The target is a DUF5753 domain-containing protein from Streptomyces.

Target sequence: MRLWRLALRYAYPPWFWPYVALEKKATGLRMFNPVVAPGIVQTRSYATAILKEGRPKGLEDLVTARLERQQILQREEPTGLWLVLHERVLRNVVGSEEIMREQLLRLLQIAETSTHRVQIIRDEGRYRGPVGAAPFVLMSFEEGADVVHVDGFPRGYVLAEQDEVADAEDAYDLLRALAMPLEESAELINSVPKECYS

Starting minibinder: MSREERLERNRRMAERIEKLLEHVSNDEEDKEFLQEMYEYYKKILDSGDGDDGESVSRMFQSLIILVKIFKRADERKRRR

Predicted structure:
């Protein structure tokens, strides 16, 4: 039995099953998150702190399932990541300062990997419109059209309609244009732990 | 979109998924998994419970994409 089938059935609600399966087949993930580091790049301690806030049953199993998804970054043809993260992802403490330090070192490692890119949108203290209000992921595949997963409460969904995907692509392009360049983003990721979590 | 239009769209998607699943010939584990997803979503549709017809439609849409991706991976494996 494949490991990801076990994780899907045990750790996730049925409406999330398609996202996890699509993620495993994706060649590229373009991700935006305004609040937290995305699950695919979380350390164990950060993931534990995030999932604990939901007061779940079976916390250790949920953490394990989240970390198992990260295997797509370690295979022979790893999935390429392009992360656009709001600055508050770096500054809002999850769990503890030590947990944040570990997580930001992980993000820096991702930013320094040639198949991955990380950009930060500075917190400028002003409304930027509805784009950037909620996390979403554009998923690319070897062949076929891209799809998008949007997070929401109480549920997230995969959107595959051509207009919906095009809207998400336009939103992601805008977010990327608002973000700091790659080098400046890495410099910020490197500096925040030294200033805030030493 | 009206309730009747959503139900008809969902029925068409269900029929499409069934046809796509007939042609998935990867290892039987992948096919069984996709069938399990389909049967779960179909049960929600057939029960008529709640106002989640939009949710079922979106689950079916993503399942169609997933089945197609698994089918292409399966075809590439067999070419060896």
């Amino acid at each position: 039995m494949r490991l990801w089938r076990l994780a899907l059935r045990y750790a996730y609600p049925p409406w999330f099953w398609p996202y996890v399966a699509l993620e495993k087949k994706a060649t590229g993930l373009r991700m935006f998150n305004p609040v937290v580091a995305p699950g695919i790049v979380q350390t164990r301690s950060y993931a534990t702190a995030i999932l604990k806030e939901g007061r779940p049953k079976g916390l250790e199993d949920l953490v394990t399932a989240r970390l198992e998804r990260q295997q797509i970054l370690q295979r022979e043809e790893p999935t390429g990541l392009w992360l656009v993260l709001h600055e508050r992802v770096l500054r809002n403490v999850v769990g503890s300062e030590e947990i944040m330090r570990e997580q930001l070192l992980r993000l820096l490692q991702i930013a320094e990997t040639s198949t991955h890119r990380v950009q930060i949108i500075r917190d400028e203290g002003r409304y930027r419109g509805p784009v950037g209000a909620a996390p979403f992921v554009l998923m690319s595949f070897e062949e076929g059209a891209d799809v998008v997963h949007v997070d929401g409460f109480p549920r997230g969904y995969v959107l595959a309609e051509q207009d919906e995907v095009a809207d998400a692509e336009d939103a992601y392009d805008l977010l990327r244009a608002l973000a700091m360049p790659l080098e400046e983003s890495a410099e910020l990721i490197n500096s925040v732990p030294k200033e805030c979590y030493s | 979109m009206s309730r009747e239009e959503r139900l008809e769209r969902n029925r068409r998607m269900a029929e499409r998924i069934e046809k796509l699943l007939e042609h998935v010939s990867n290892d039987e584990e992948d096919k069984e998994f996709l069938q399990e997803m389909y049967e779960y979503y179909k049960k929600i549709l057939d029960s008529g419970d709640g106002d989640d017809g939009e949710s079922v439609s979106r689950m079916f849409q993503s399942l169609i994409i997933l089945v197609k991706i698994f089918k292409r991976a399966d075809e590439r494996k067999r070419r060896r």

All structures and effects of replacements described here are computed predictions, not measurements.

## Trial 1

Q: How do the binder replacements E32I, Q61D and F70L change binding relative to the starting design, the first reference?

A: Predicted binding is about the same, so the reference stays. I32 packs against target R5, which E32 only grazes, while D61 loses the hydrogen bond to target E161. Leucine takes over phenylalanine's contact with target K25, suggesting that no ring is needed there.

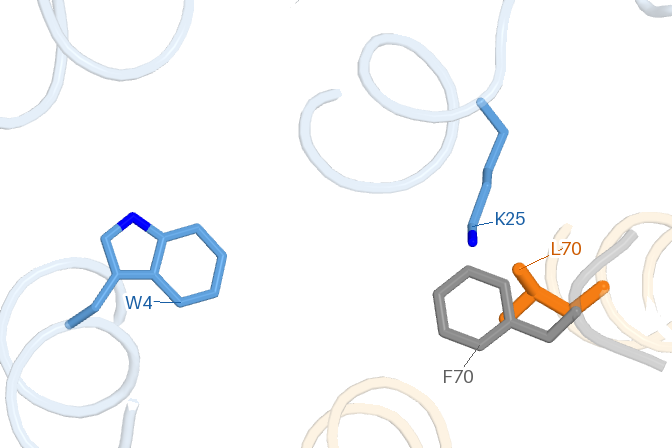
F70L beside target W4 and K25, with the old side chain gray, the new one orange and target residues blue. Here and below, any dashes link polar atoms that lie close in one sampled model; some don't hold up in repeat predictions, and the text doesn't count them.

## Trial 2

Q: Is the variant with Q61M, S62D and L66Y a poorer binder than the reference?

A: Yes, it is predicted to be far poorer and is dropped. It cannot be placed reliably on the target. In the reference, S62 rests against target P18 and V158, and L66 against target A21 and L22. A charge and a bulky ring may suit this nonpolar surface poorly.

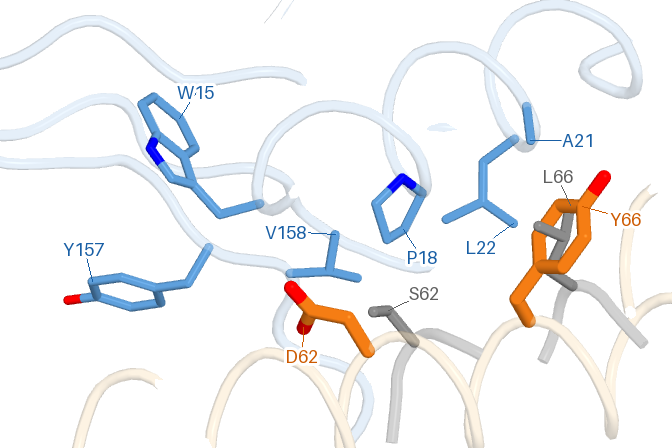
L66Y and S62D near target P18, A21, L22 and V158.

## Trial 3

Q: Suppose D30A, Y41R and I69A are present. Does the design become a poorer binder?

A: Yes, a far poorer one is expected, and the reference stands. The variant's position on the target is uncertain. In the reference, D30 has no steady partner, but Y41 hydrogen-bonds to the backbone of target P14 and lies against P14 and P18, while I69 meets target K25 and F141. Disturbing both patches is a plausible cause.

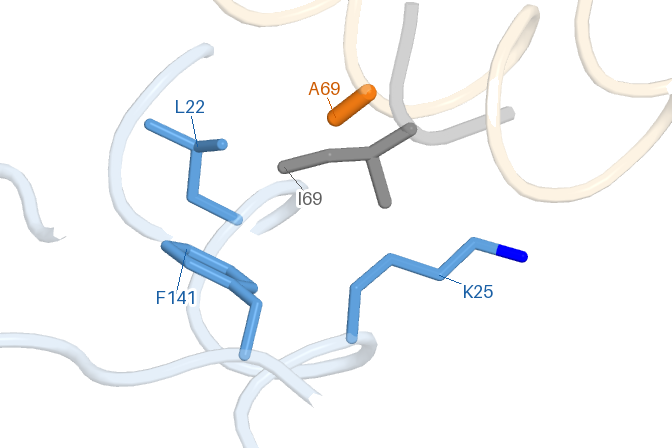
I69A with target L22, K25 and F141.

## Trial 4

Q: Would you expect Q61E to destabilise the complex?

A: No, predicted stability is about the same, and the reference keeps Q61. Glutamate loses the hydrogen bond to target E161, while binder D51 gains a salt bridge to target R155. The lost bond may be minor, or the bridge may offset it.

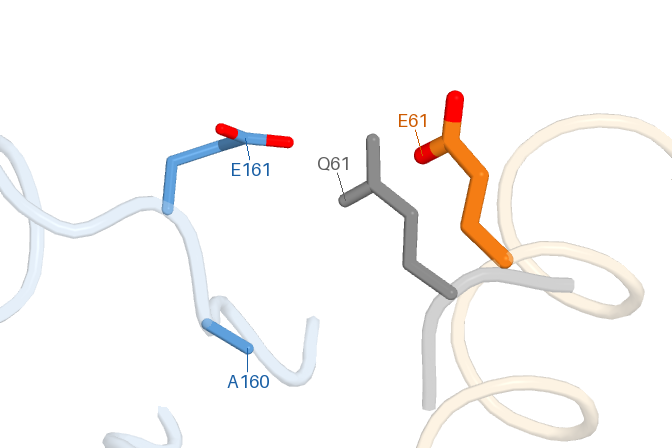
Q61E beside target A160 and E161.

## Trial 5

Q: How does F33L change binding to the target?

A: It boosts predicted binding and enters the reference. On binder helix 2, F33 contacts target W4, R5 and L8; leucine keeps W4 and R5. On helix 3, I65 now reaches target V158 and L66 reaches target P18. The smaller side chain may let the neighbouring helix settle more snugly.

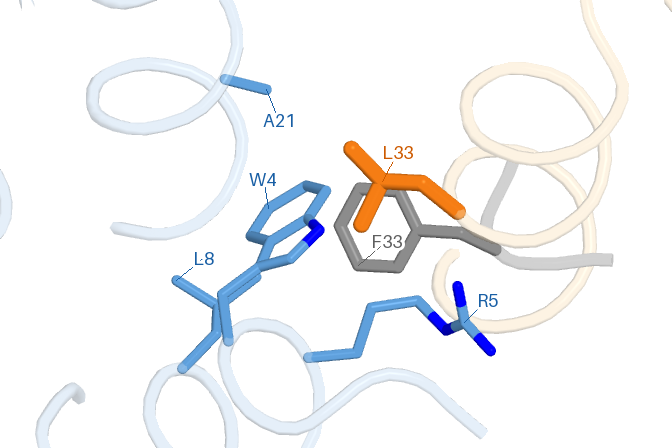
F33L among target W4, R5, L8 and A21.

## Trial 6

Q: Is the variant with F70I, R72T and A73L a poorer binder than the reference?

A: No, it is predicted to be far better and becomes the reference. A73 has no steady partner, whereas L73 reaches target K25 and F141. T72 rests on target E143, which R72 only brushes. I70 gives up most of F70's contact with target A21 and K25. Extending nonpolar packing along helix 3 probably helps, though no replacement is tested alone.

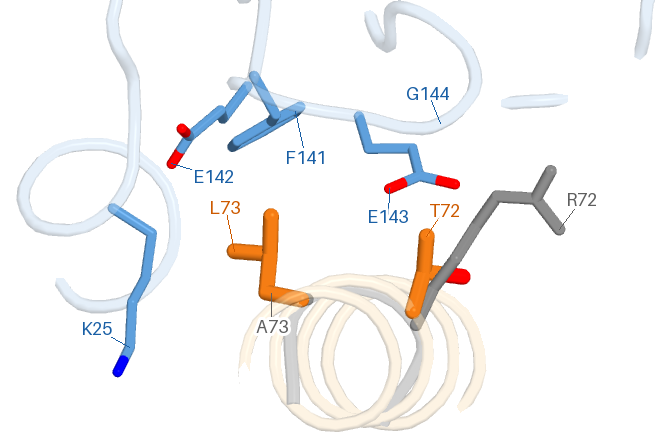
A73L and R72T near target K25, F141 and E143.

## Trial 7

Q: Suppose L33Q is present. Does the design become a poorer binder?

A: No, it is expected to be about as good, and L33 stays. Glutamine keeps the contact with target W4 but loses R5, while binder E32 gains a salt bridge to target R2. This position apparently accepts a polar side chain too.

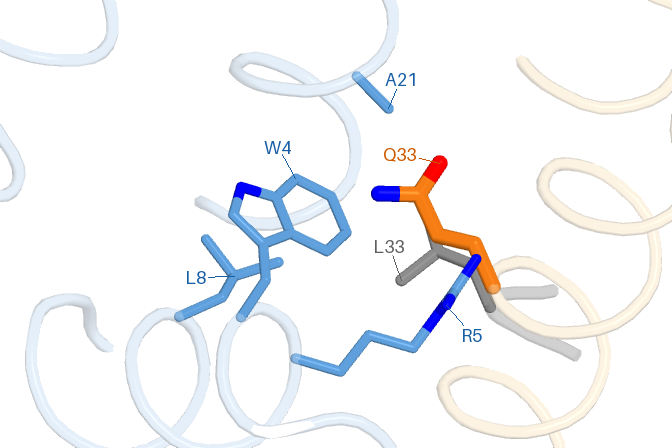
L33Q beside target W4 and R5.

## Trial 8

Q: Would you expect E29Q to destabilise the complex?

A: No, modelled stability stays about level, and the reference is unchanged. Neither side chain holds a steady target contact from this helix 2 position, which may explain why the charge is dispensable.

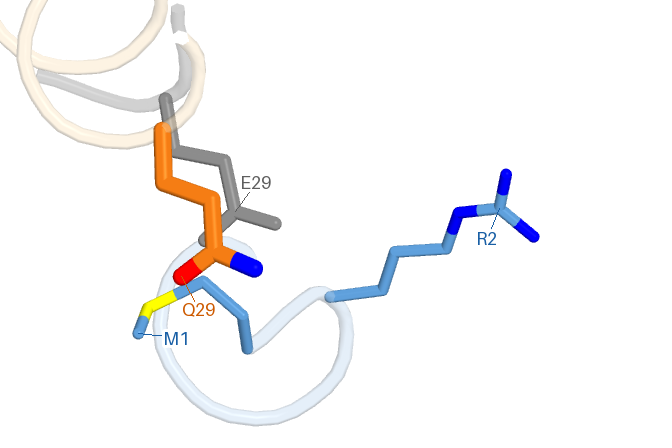
E29Q near target M1 and R2.

## Trial 9

Q: How do E32P, R58K and S62V change binding?

A: They sharply erode predicted binding and are dropped. P32 loses the salt bridge to target R5, and K58 loses the packing against target Y157. V62 still touches target P18 and V158, but binder I65 leaves target V158 and L159, and binder I69 leaves target L22. Proline may distort helix 2, or branched valine may shift helix 3.

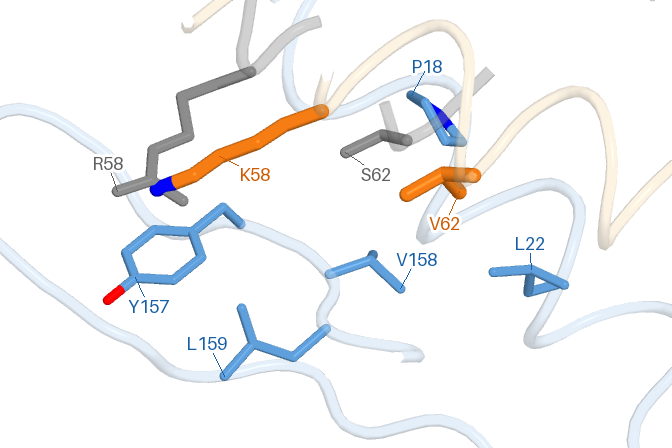
S62V and R58K with target P18, Y157 and V158.

## Trial 10

Q: Is the variant with E32Q, E36D and L63I a poorer binder than the reference?

A: Yes, it is predicted to be poorer and is set aside. Q32 touches target R5 without the former salt bridge, although D36 pairs with target R5 and R9. I63 loses a faint contact with target P18, and binder L33, M59 and S62 lose target R5, P14 and V158 respectively. These losses may outweigh the gains.

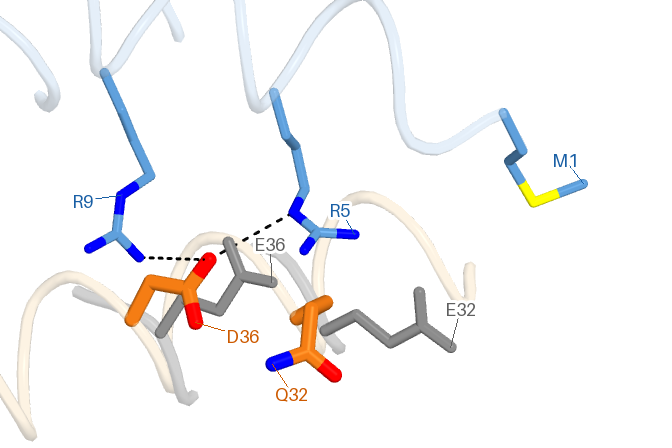
E36D and E32Q near target R5 and R9.

## Trial 11

Q: Suppose R58P is present. Does the design become a poorer binder?

A: No, predicted binding is about as before, and R58 stays. Proline preserves the packing against target Y157. Binder S55 loses its hydrogen bond to target R155, while binder I70 gains packing against target K25. Proline often disrupts helices but may be tolerated this early in helix 3.

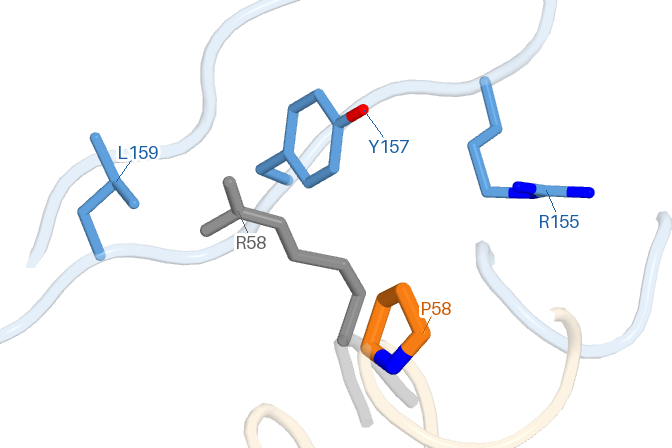
R58P beside target R155, Y157 and L159.

## Trial 12

Q: Would you expect E29D to destabilise the complex?

A: No, computed stability is about the same, and E29 remains. Aspartate forms a salt bridge to target R2 where glutamate has no steady partner. Such a pair may add little when water competes for both charges.

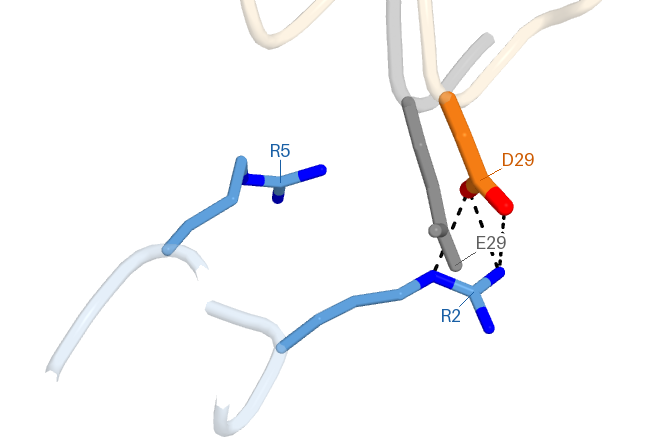
E29D near target R2 and R5.

## Trial 13

Q: How do R58V, S62Y and T72H change binding?

A: They weaken predicted binding and are not kept. Y62 retains serine's partners, adds target Y19 and L22, and hydrogen-bonds to target H149. Position 58 switches from target Y157 to R155, and H72 trades packing against target E143 for a hydrogen bond to the E142 backbone. Binder L33, I65 and R79 lose target R5, L159 and E143 respectively, so local gains may come at the expense of the overall fit.

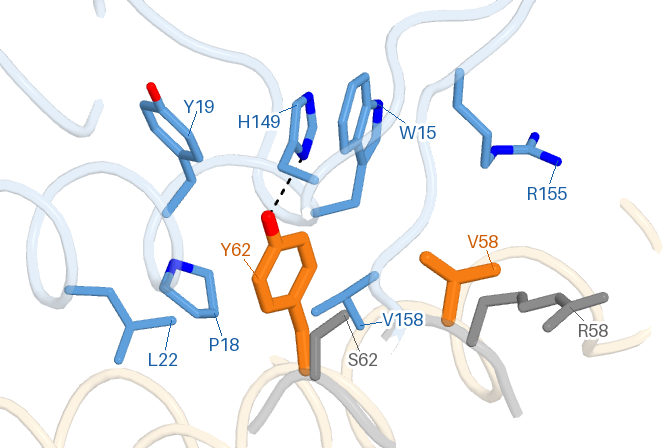
S62Y and R58V among target P18, Y19, H149 and R155.

## Trial 14

Q: Is the variant with L66Y, I69V and L73M a poorer binder than the reference?

A: Yes, it is predicted to be far poorer, so the reference holds. Y66 keeps target A21 and L22 but loses P18, and M73 keeps target K25 but loses F141. V69 retains target L22 and F141. The contacts thus point tentatively to the replaced leucines, whose shape may fit these patches better.

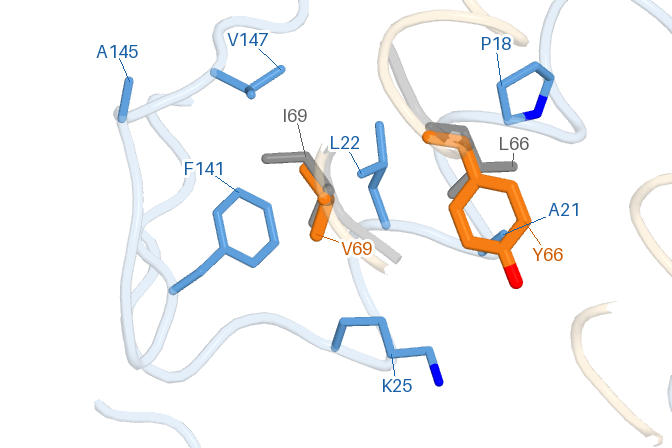
L66Y and I69V with target P18, A21, L22 and F141.

## Trial 15

Q: Suppose E36D, S62Y and T72Y are present. Does the design become a poorer binder?

A: Yes, a far poorer one is expected, and it is discarded. D36 keeps the salt bridge to target R5, Y62 hydrogen-bonds to the backbone of target V158, and Y72 to target E143. However, binder I65 loses target V158 and L159, and binder L66 loses target P18. Bulk at position 62 may again displace neighbouring packing.

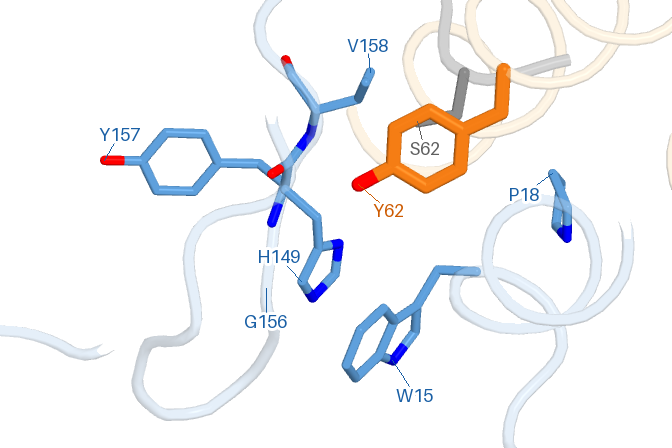
S62Y near target P18, Y157 and V158.

## Trial 16

Q: Would you expect I69V, K71L and R76A to destabilise the complex?

A: No, the complex is predicted to be stabilised, and this variant becomes the reference. V69 keeps target L22 and F141, and position 71 has no steady target contact before or after. A76 gives up salt bridges to target E142 and E143 but still touches E143, which binder L73 now reaches too. These contacts do not clearly explain the gain.

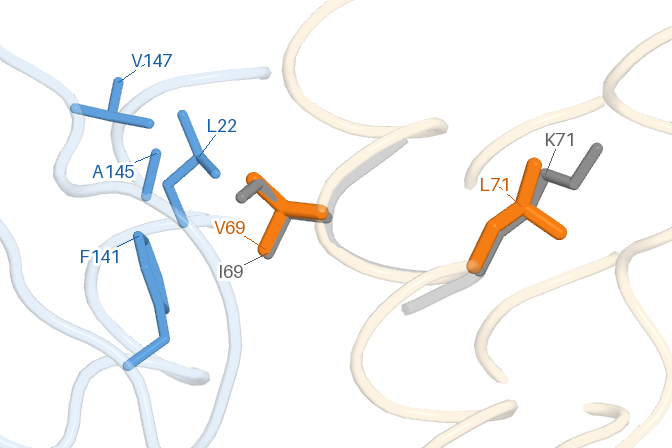
I69V and K71L with target L22, F141 and V147.

## Trial 17

Q: How does S55D change binding?

A: It leaves predicted binding about as is, and S55 stays. A salt bridge replaces the hydrogen bond to target R155, perhaps an even trade given the cost of stripping water from a charge.

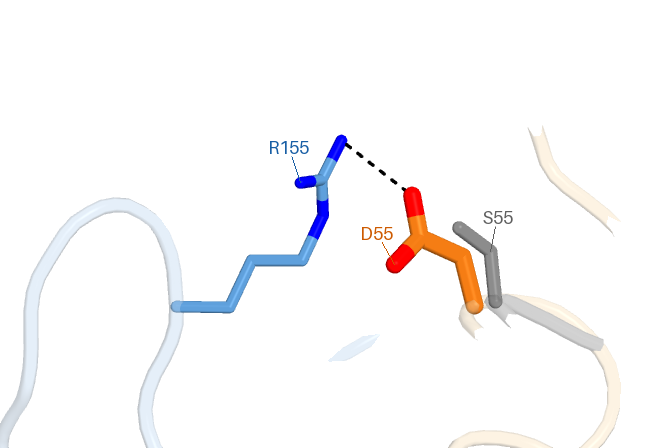
S55D beside target R155.

## What the predictions favor

The best design carries F33L, I69V, F70I, K71L, R72T, A73L and R76A, and is predicted to bind far better than the start.

Final sequence: MSREERLERNRRMAERIEKLLEHVSNDEEDKELLQEMYEYYKKILDSGDGDDGESVSRMFQSLIILVKVILTLDEAKRRR

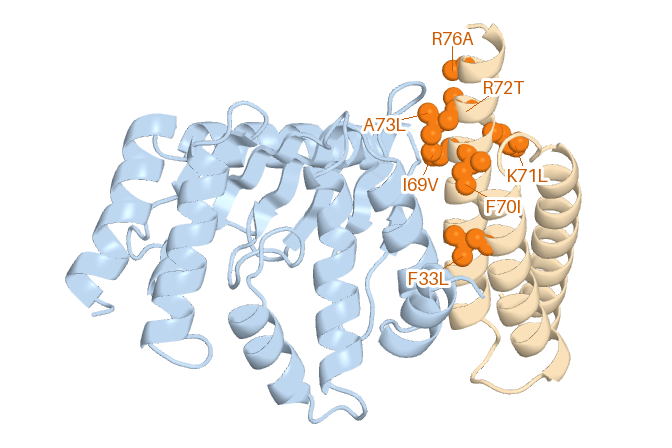
The final complex, with the target pale blue, the binder pale orange and side chains that differ from the start as orange spheres.

The predictions favor medium-sized aliphatic side chains along binder helix 3: I65 against target V147 and V158 to A160, L66 against target P18, A21 and L22, V69 against target L22 and F141, and L73 against target K25. Small S62 appears to suit the space by target P18 and V158, and compact T72 and A76 suffice beside target E143.

On helix 2, leucine is favored over phenylalanine at position 33, beside target W4. Nonpolar M37 and aromatic Y40 and Y41 cover target P14, W17 and P18, while acidic E32 and E36 pair with target R5.

The predictions argue against larger residues at binder position 62, tyrosine at 66, and removing Y41 while shrinking 69 to alanine, although each warning comes from combined replacements. Extra salt bridges at positions 29 and 55 bring no clear predicted benefit.